Student: The target is a bacterial TonB family protein, possibly a single domain of it: MRGGLNNRGPAASGGSGKAARSREEIELIFDRNKGRIYSLYACALRDNAELQGKLVLEFTIAPSGEVTMCRVVSSELKDPDLERKIIALVRLFRFDPKDVDSVTTTKPIDFFPA

The starting nanobody, numbered sequentially along the chain, is: QVQLVESGGGLVQPGGSLRLSCAASGFTLSGRAMAWFRQAPGKEREGVSWLSSDGRRTTYVDSVKDRFTISRHNANNTVYLQMNMLKPEDTAIYYCAAMSPGKVVMMKQLFDYWGQGTQVTVSS

Structure prediction before any mutation:
Amino acid sequence: MRGGLNNRGPAASGGSGKAARSREEIELIFDRNKGRIYSLYACALRDNAELQGKLVLEFTIAPSGEVTMCRVVSSELKDPDLERKIIALVRLFRFDPKDVDSVTTTKPIDFFPA
Amino acid sequence: QVQLVESGGGLVQPGGSLRLSCAASGFTLSGRAMAWFRQAPGKEREGVSWLSSDGRRTTYVDSVKDRFTISRHNANNTVYLQMNMLKPEDTAIYYCAAMSPGKVVMMKQLFDYWGQGTQVTVSS
């Protein structure tokens, strides 16, 4: 990420002795899928021009690379349909399979019209 | 050779003010959505203020609302962040970011141009 946030080391999940899946990998997968997230918000924005705010997701990534849980921790969007679509999309993300512990972490996403 | 350069950071006492500048060279800011982000020690970079591409809509995170003002001066090719009533929790590196034209939404991941950041420290 140019001049951007340099992510911390592994995502926090506990001290089991195994390496945790890195925050950098998590950010990369979200960046790879940014166009899909963008399309969902852009579509919803056409129906509600005042739609904006921070969405905080919590999700779990298994060693297999599958997302086994994703939920909204907090939302300024107040648009349950958009939130459900974003959750469904995140559950379709695929991380590289690795010998790491399952990790549960959060991702805040800011949504504003351009 | 495309560049955003922030300036105006520094050390200030609580209750004080600073004005951050973000000057672009090699491209024009007019017609682009703009944002200021900040990153406090040990925290992720967060959005602070956003300016729509036509300049008609401004948005602020709740913690800075009524204290910070984003503006763009097209003649100078510069975006400003006026920061008033500063608090210790405003201490962070502040980054200016610009989006490519033609985008309809602002997401951190869609900002293509970023400055190097300017340090703001609010300390008594």
């Amino acid at each position: 990420m140019r001049g951007g946030l340099n992510n911390r080391g592994p995502a926090a999940s506990g001290g089991s002795g195994k390496a945790a899946r890195s925050r950098e990998e998590i950010e990369l997968i979200f960046d790879r899928n940014k166009g899909r997230i963008y399309s969902l918000y852009a579509c919803a924005l056409r129906d509600n021009a005042e739609l904006q705010g921070k969405l905080v997701l919590e999700f779990t990534i298994a060693p297999s690379g599958e997302v086994t849980m994703c939920r909204v921790v907090s939302s300024e969007l107040k648009d349950p349909d958009l939130e459900r679509k974003i959750i469904a999309l995140v559950r379709l993300f695929r991380f590289d399979p690795k010998d790491v512990d399952s990790v549960t972490t959060t991702k805040p996403i800011d949504f504003f019209p351009a | 050779q495309v560049q955003l350069v922030e300036s105006g950071g520094g050390l200030v006492q609580p209750g004080g003010s600073l004005r951050l500048s973000c000057a672009a060279s090699g491209f024009t800011l007019s017609g682009r959505a703009m944002a200021w982000f900040r990153q406090a020690p040990g925290k992720e970079r967060e959005g602070v203020s956003w300016l729509s591409s036509d300049g008609r809509r401004t948005t602020y995170v709740d913690s800075v609302k009524d204290r910070f003002t984003i503006s763009r001066h097209n003649a100078n090719n510069t975006v400003y962040l006026q920061m008033n009533m500063l608090k210790p929790e405003d201490t962070a590196i502040y980054y200016c970011a610009a989006m490519s034209p033609g985008k309809v939404v602002m997401m951190k991941q869609l900002f293509d141009y970023w400055g190097q950041g300017t340090q703001v420290t609010v300390s008594s």

Tutor: Every structure and every effect on binding here is predicted by computer, not measured.

Student: The starting binder has no reliable placement, so its residues have no known partners. How would W50→E and R57→G in CDR2, with V105→N in CDR3, change its engagement with the target?

Tutor: They are predicted to weaken it. The mutant also lacks a reliable placement, so contacts offer no explanation. The starting sequence remains the current lead.

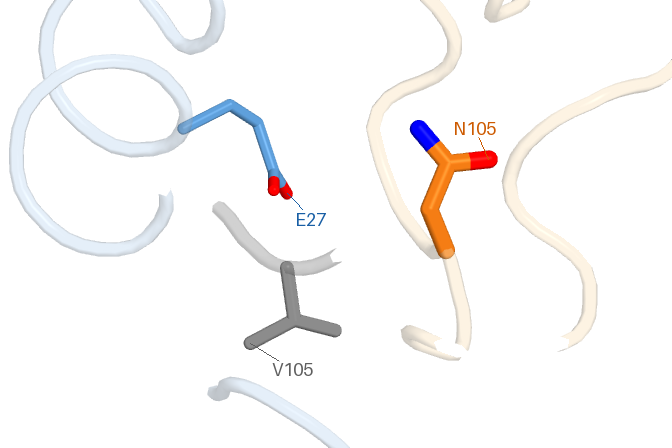
Binder V105→N near target E27, with the old binder overlaid on the new pose, the old side chain gray, the new one orange and the target blue. Here and below, any dashes link polar atoms that lie close in one sampled model; only those that persist from model to model count as bonds in the text.

Student: Binder L110, in CDR3, likewise has no known partner. Does L110→I improve complementarity at the interface?

Tutor: No, predicted binding worsens. Isoleucine branches closer to the backbone, but with neither version placed reliably, the cause is unclear. The swap is dropped.

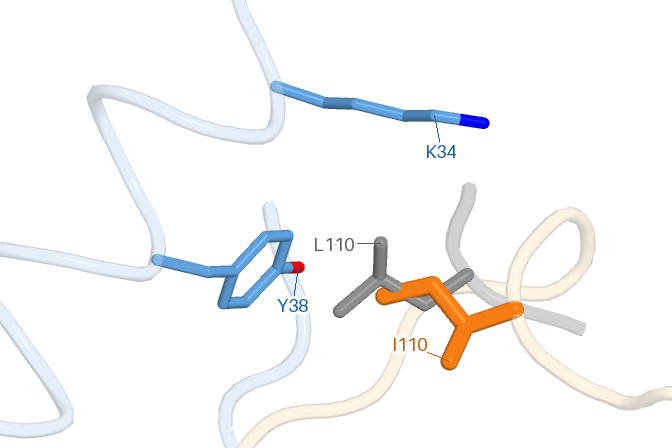
Binder L110→I with target K34 and Y38.

Student: Might a T59→Q mutant, changing another unplaced CDR2 residue, be expected to bind more poorly?

Tutor: No, it should bind better. The binder now settles into a credible pose, with Q59 against target F112. The longer side chain probably helps it reach that ring. This becomes the current lead.

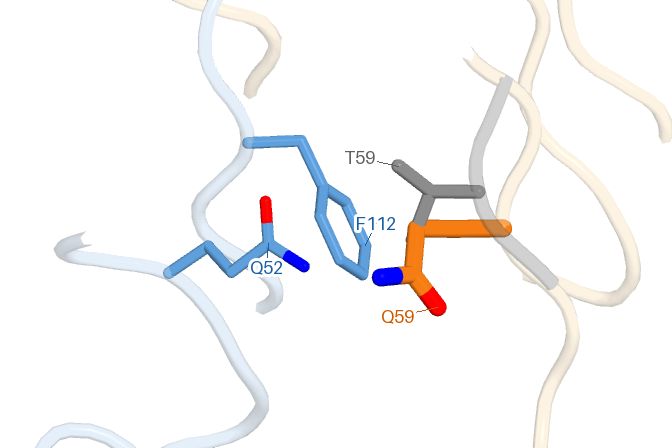
Binder T59→Q with target Q52 and F112.

Student: Binder S53 in CDR2 grazes target A114. In CDR3, Q109 rests against target K34 with a backbone hydrogen bond, and L110 meets target Y38. Should I expect S53→M, Q109→W and L110→F to boost binding?

Tutor: Yes, a boost is predicted, and all three carry forward. M53 sits against A114, and F110 touches both K34 and Y38. W109 keeps the backbone bond, hydrogen-bonds to target E27, and spreads over target F30, D31, K34 and I109. Larger nonpolar side chains plausibly cover more surface, though the credit is shared.

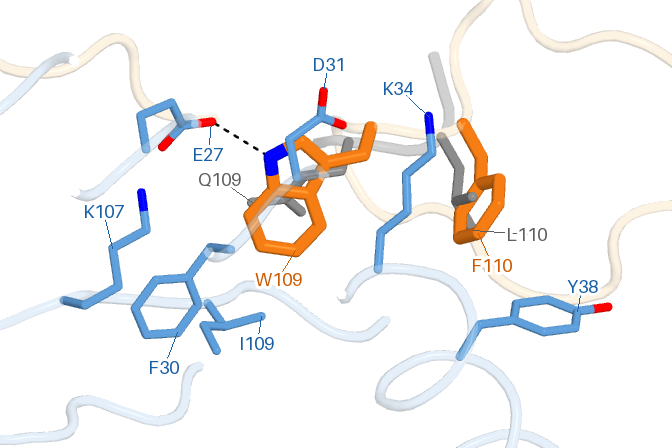
Binder Q109→W and L110→F with target E27, F30, D31, K34, Y38, K107 and I109.

Student: Binder K108, in CDR3, forms a salt bridge with target E27 but lies near the positive target K107. Does K108→S hurt binding?

Tutor: Yes, badly, in the prediction. No dependable pose survives, which suggests the salt bridge matters more than the nearby repulsion. K108 stays.

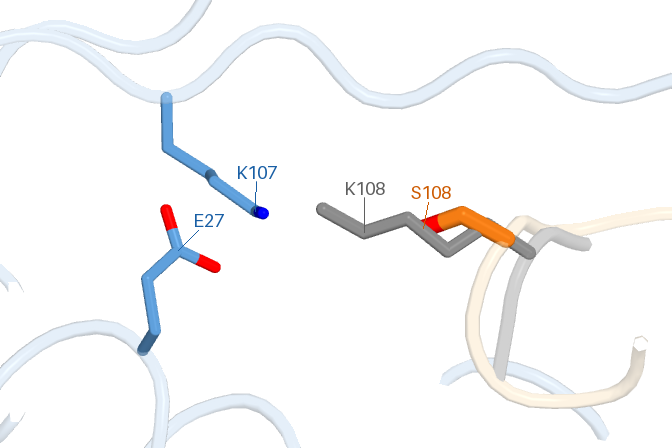
Binder K108→S with target E27 and K107.

Student: Binder W109 covers the target's F30, D31, K34 and I109, and bonds to E27 and K34. How would reverting it, W109→Q, change engagement?

Tutor: Modelled engagement weakens. Q109 only brushes K34, and the binder shifts. Its R57 gains a salt bridge to target E50, while its E44 loses one to target R23. The broad ring seems to steady this pose, so W109 stays.

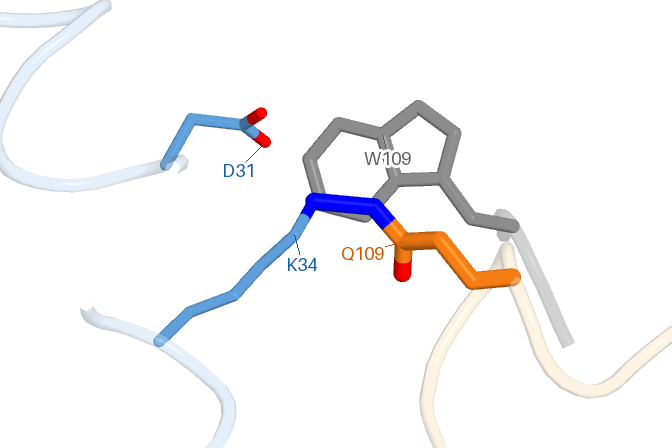
Binder W109→Q with target D31 and K34, the old binder overlaid on the new pose.

Student: Binder R57 touches target P113, and K103 in CDR3 skims target Y38 and A114. Nearby, M106 lies along target F112 to A114, bonding backbone to backbone with F112. Do R57→G, K103→S and M106→V improve complementarity?

Tutor: No, computed binding is much worse, and the pose becomes uncertain. Shortening M106 may undermine the pairing with the target's tail, but either other swap could be responsible. None is kept.

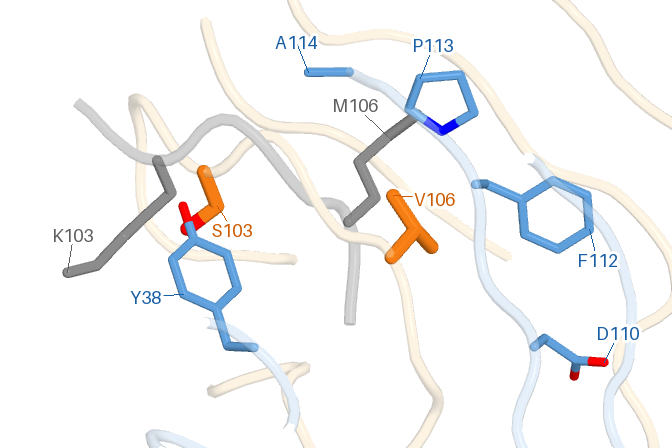
Binder M106→V and K103→S with target Y38, D110, F112, P113 and A114.

Student: Binder M34 in CDR1 has no consistent target contact, M53 meets target A114, and K103 skims it and Y38. Might a mutant with M34→T, M53→S and K103→N bind more poorly?

Tutor: Yes, far poorer binding is expected, with no trustworthy pose. Position 34 usually faces a nanobody's core, so threonine might unsettle the loops, though the three effects cannot be separated. The current lead stands.

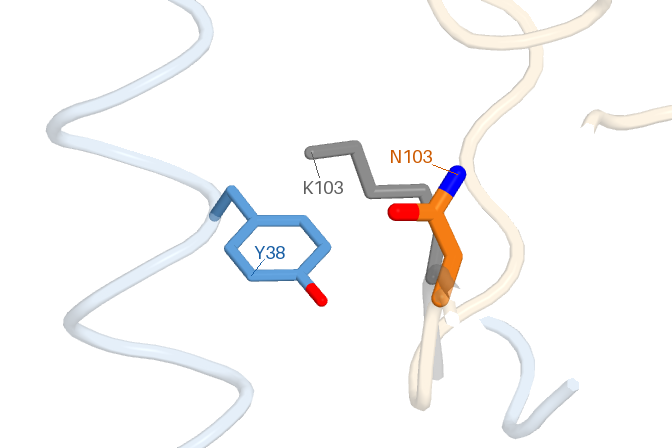
Binder K103→N with target Y38.

Student: Binder Q59 leans on target F112. Should I expect Q59→Y to boost binding?

Tutor: Yes, a large boost is predicted. Y59 keeps F112 and also reaches target Q52. Its ring probably offers a broader, firmer surface to both. This mutant is now the current lead.

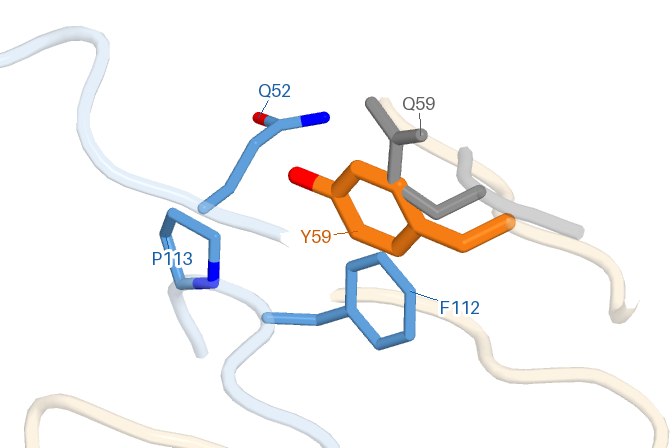
Binder Q59→Y with target Q52, F112 and P113.

Student: With binder Y59 spanning target Q52 and F112, does Y59→D hurt binding?

Tutor: Yes, predicted binding falls sharply. D59 still touches F112 but misses Q52, and binder W109 loses its hydrogen bonds to target E27 and K34. A short, charged group is likely a poor partner for that nonpolar ring. Y59 stays.

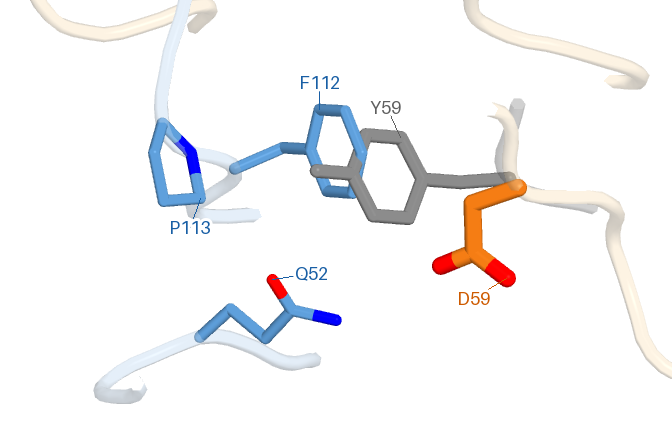
Binder Y59→D with target Q52, F112 and P113.

Student: Besides Y59's contacts, binder K103 now rests on target Y38, and F110 on target K34 and Y38. How would Y59→K, K103→F and F110→L change engagement?

Tutor: They are expected to weaken it greatly, and are discarded. F103 keeps Y38, but K59 loses Q52 and L110 loses K34. Binder K108 and W109 also lose their bonds to target E27. Giving up two interface rings may be the cost, though no swap is isolated.

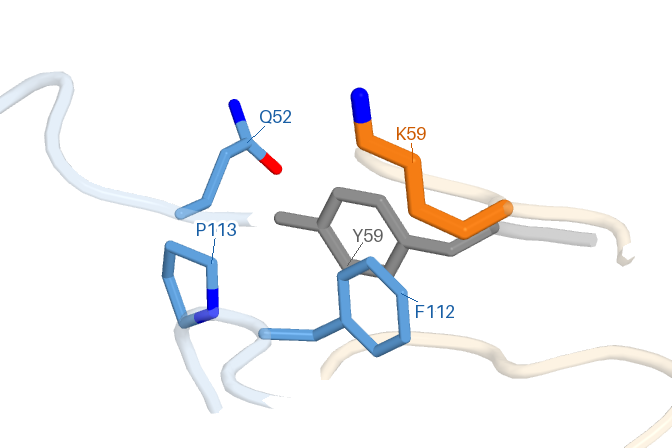
Binder Y59→K with target Q52, F112 and P113.

Student: Binder R57 just reaches target P113. V105 touches target Y38 and Y41, and M107 in CDR3 nestles against target I37, Y38 and F111. Do R57→I, V105→W and M107→Q improve complementarity?

Tutor: No, modelled binding worsens greatly, so the current lead stands. I57 has no stable partner. W105 adds target A42, L45 and P113, but Q107 trades I37 and F111 for target D110, and binder K103 and V104 leave Y38. Perhaps the bulky ring displaces the loop, or glutamine suits the nonpolar patch poorly.

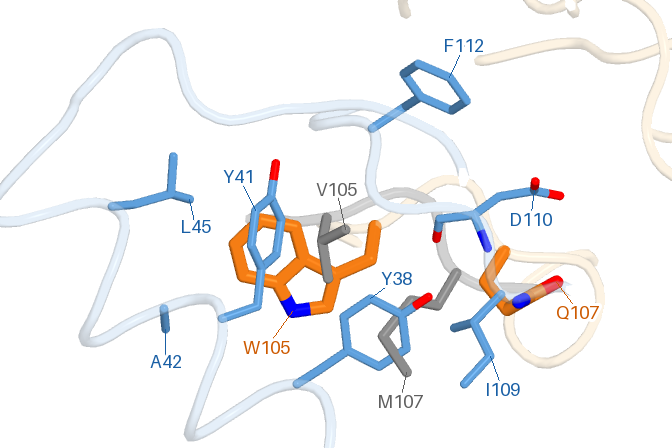
Binder V105→W and M107→Q with target Y38, Y41, A42, L45, I109, D110 and F112.

Student: With Y59 present, binder W109 touches target E27, F30, D31, K34, K107 and I109. Might W109→Q be expected to bind more poorly in this setting?

Tutor: No, binding should be similar. Q109 keeps only K34, including the backbone bond, and binder K108 loses its salt bridge to E27. The contacts don't explain this tolerance, though Y59 may make the tryptophan less necessary. The current lead keeps W109.

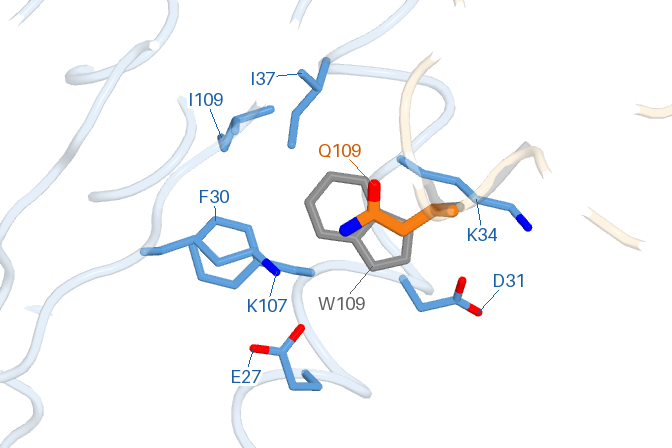
Binder W109→Q with target E27, F30, D31, K34, I37, K107 and I109.

Student: Binder F110 lies against target K34 and Y38. Should I expect F110→R to boost binding?

Tutor: No, expect a steep decline, with no convincing pose. Arginine would bring positive charge close to K34 and remove a ring beside Y38, both plausible penalties. F110 stays.

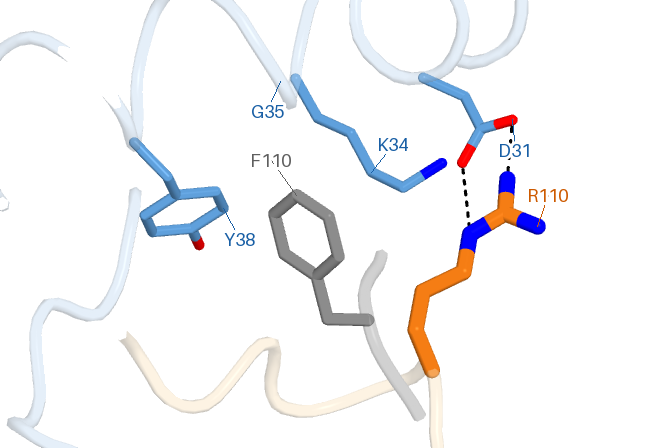
Binder F110→R with target D31, K34, G35 and Y38.

Student: Binder W50 contacts target D110 and F112, R57 grazes target P113, and Y59 spans target Q52 and F112. Do W50→K, R57→D and Y59→W hurt binding?

Tutor: Yes, the predicted loss is large, and the binder has no clear placement. Both rings against F112 change at once, which may spoil the fit, but no single swap can be blamed. All are dropped.

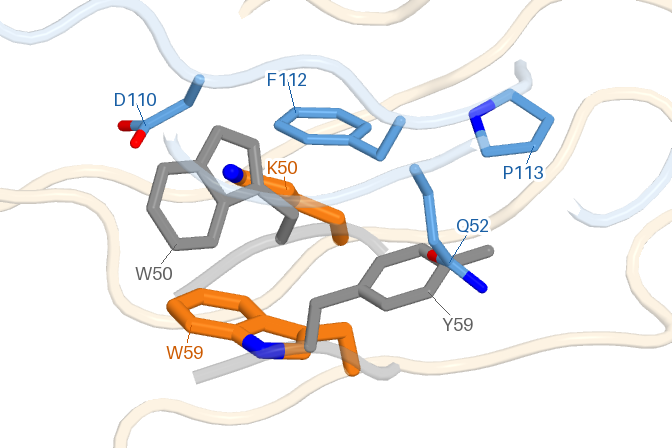
Binder Y59→W and W50→K with target Q52, D110, F112 and P113.

Student: Binder V104, in CDR3, touches target Y38 and uses its backbone to hydrogen-bond with Y38 and target A114. How would V104→D change engagement?

Tutor: It is predicted to strengthen it, and the swap is kept. D104 retains the Y38 contact and the backbone pairing with A114, and now bonds to Y38 through its side chain. The carboxylate probably suits the tyrosine hydroxyl. Binder W109 also gains target I37, while K103 leaves Y38.

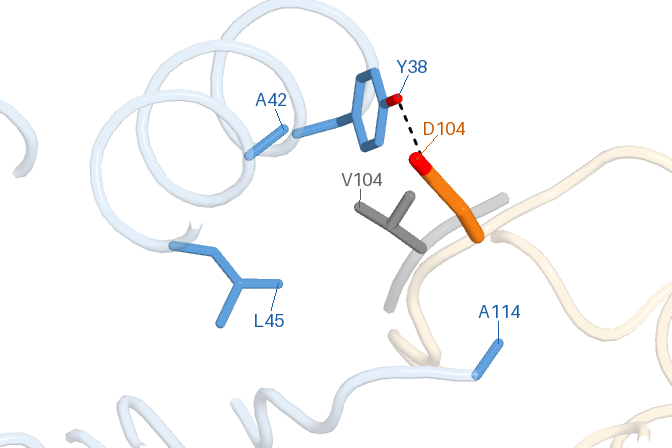
Binder V104→D with target Y38, A42, L45 and A114.

Student: Which design comes out best overall?

Tutor: That mutant, carrying S53→M, T59→Y, V104→D, Q109→W and L110→F. It has a confidently modelled interface and is predicted to bind far better than the start: QVQLVESGGGLVQPGGSLRLSCAASGFTLSGRAMAWFRQAPGKEREGVSWLSMDGRRTYYVDSVKDRFTISRHNANNTVYLQMNMLKPEDTAIYYCAAMSPGKDVMMKWFFDYWGQGTQVTVSS

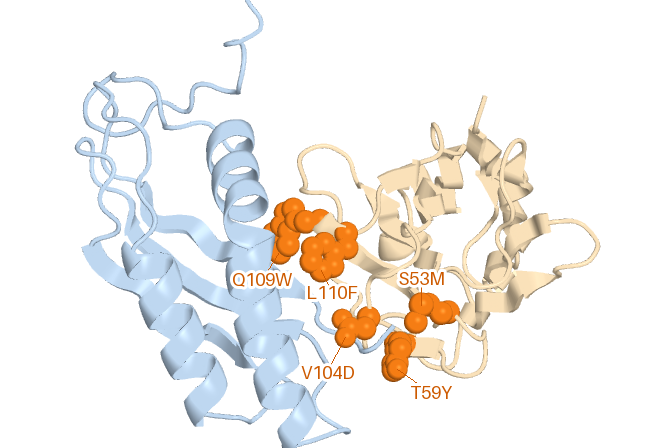
The whole final complex, with the target pale blue, the binder pale orange and side chains that differ from the start as orange spheres.

Student: What does this target want from a binder?

Tutor: The predictions favor covering two surfaces. On the target's helical face, from F30 to Y41, they favor nonpolar CDR3 side chains at V105, M107 and F110, with a hydrogen-bond acceptor, D104, for target Y38. W109 fits here too, although glutamine does about as well once Y59 is present. A positive K108 pairs with target E27, and the framework's E44 with target R23.

At the target's tail, F112 to A114, the predictions favor backbone pairing through binder D104 and M106, with W50 and especially Y59 against F112, and M53 against A114. Support for W50, M53, V105, M106 and M107 is less direct, since they only change in groups.

The swaps to avoid, by these predictions, are aspartate at binder position 59, arginine at 110 and serine at 108. Added bulk also calls for caution, as the W105 mutant reaches more of the target at that position yet fares much worse.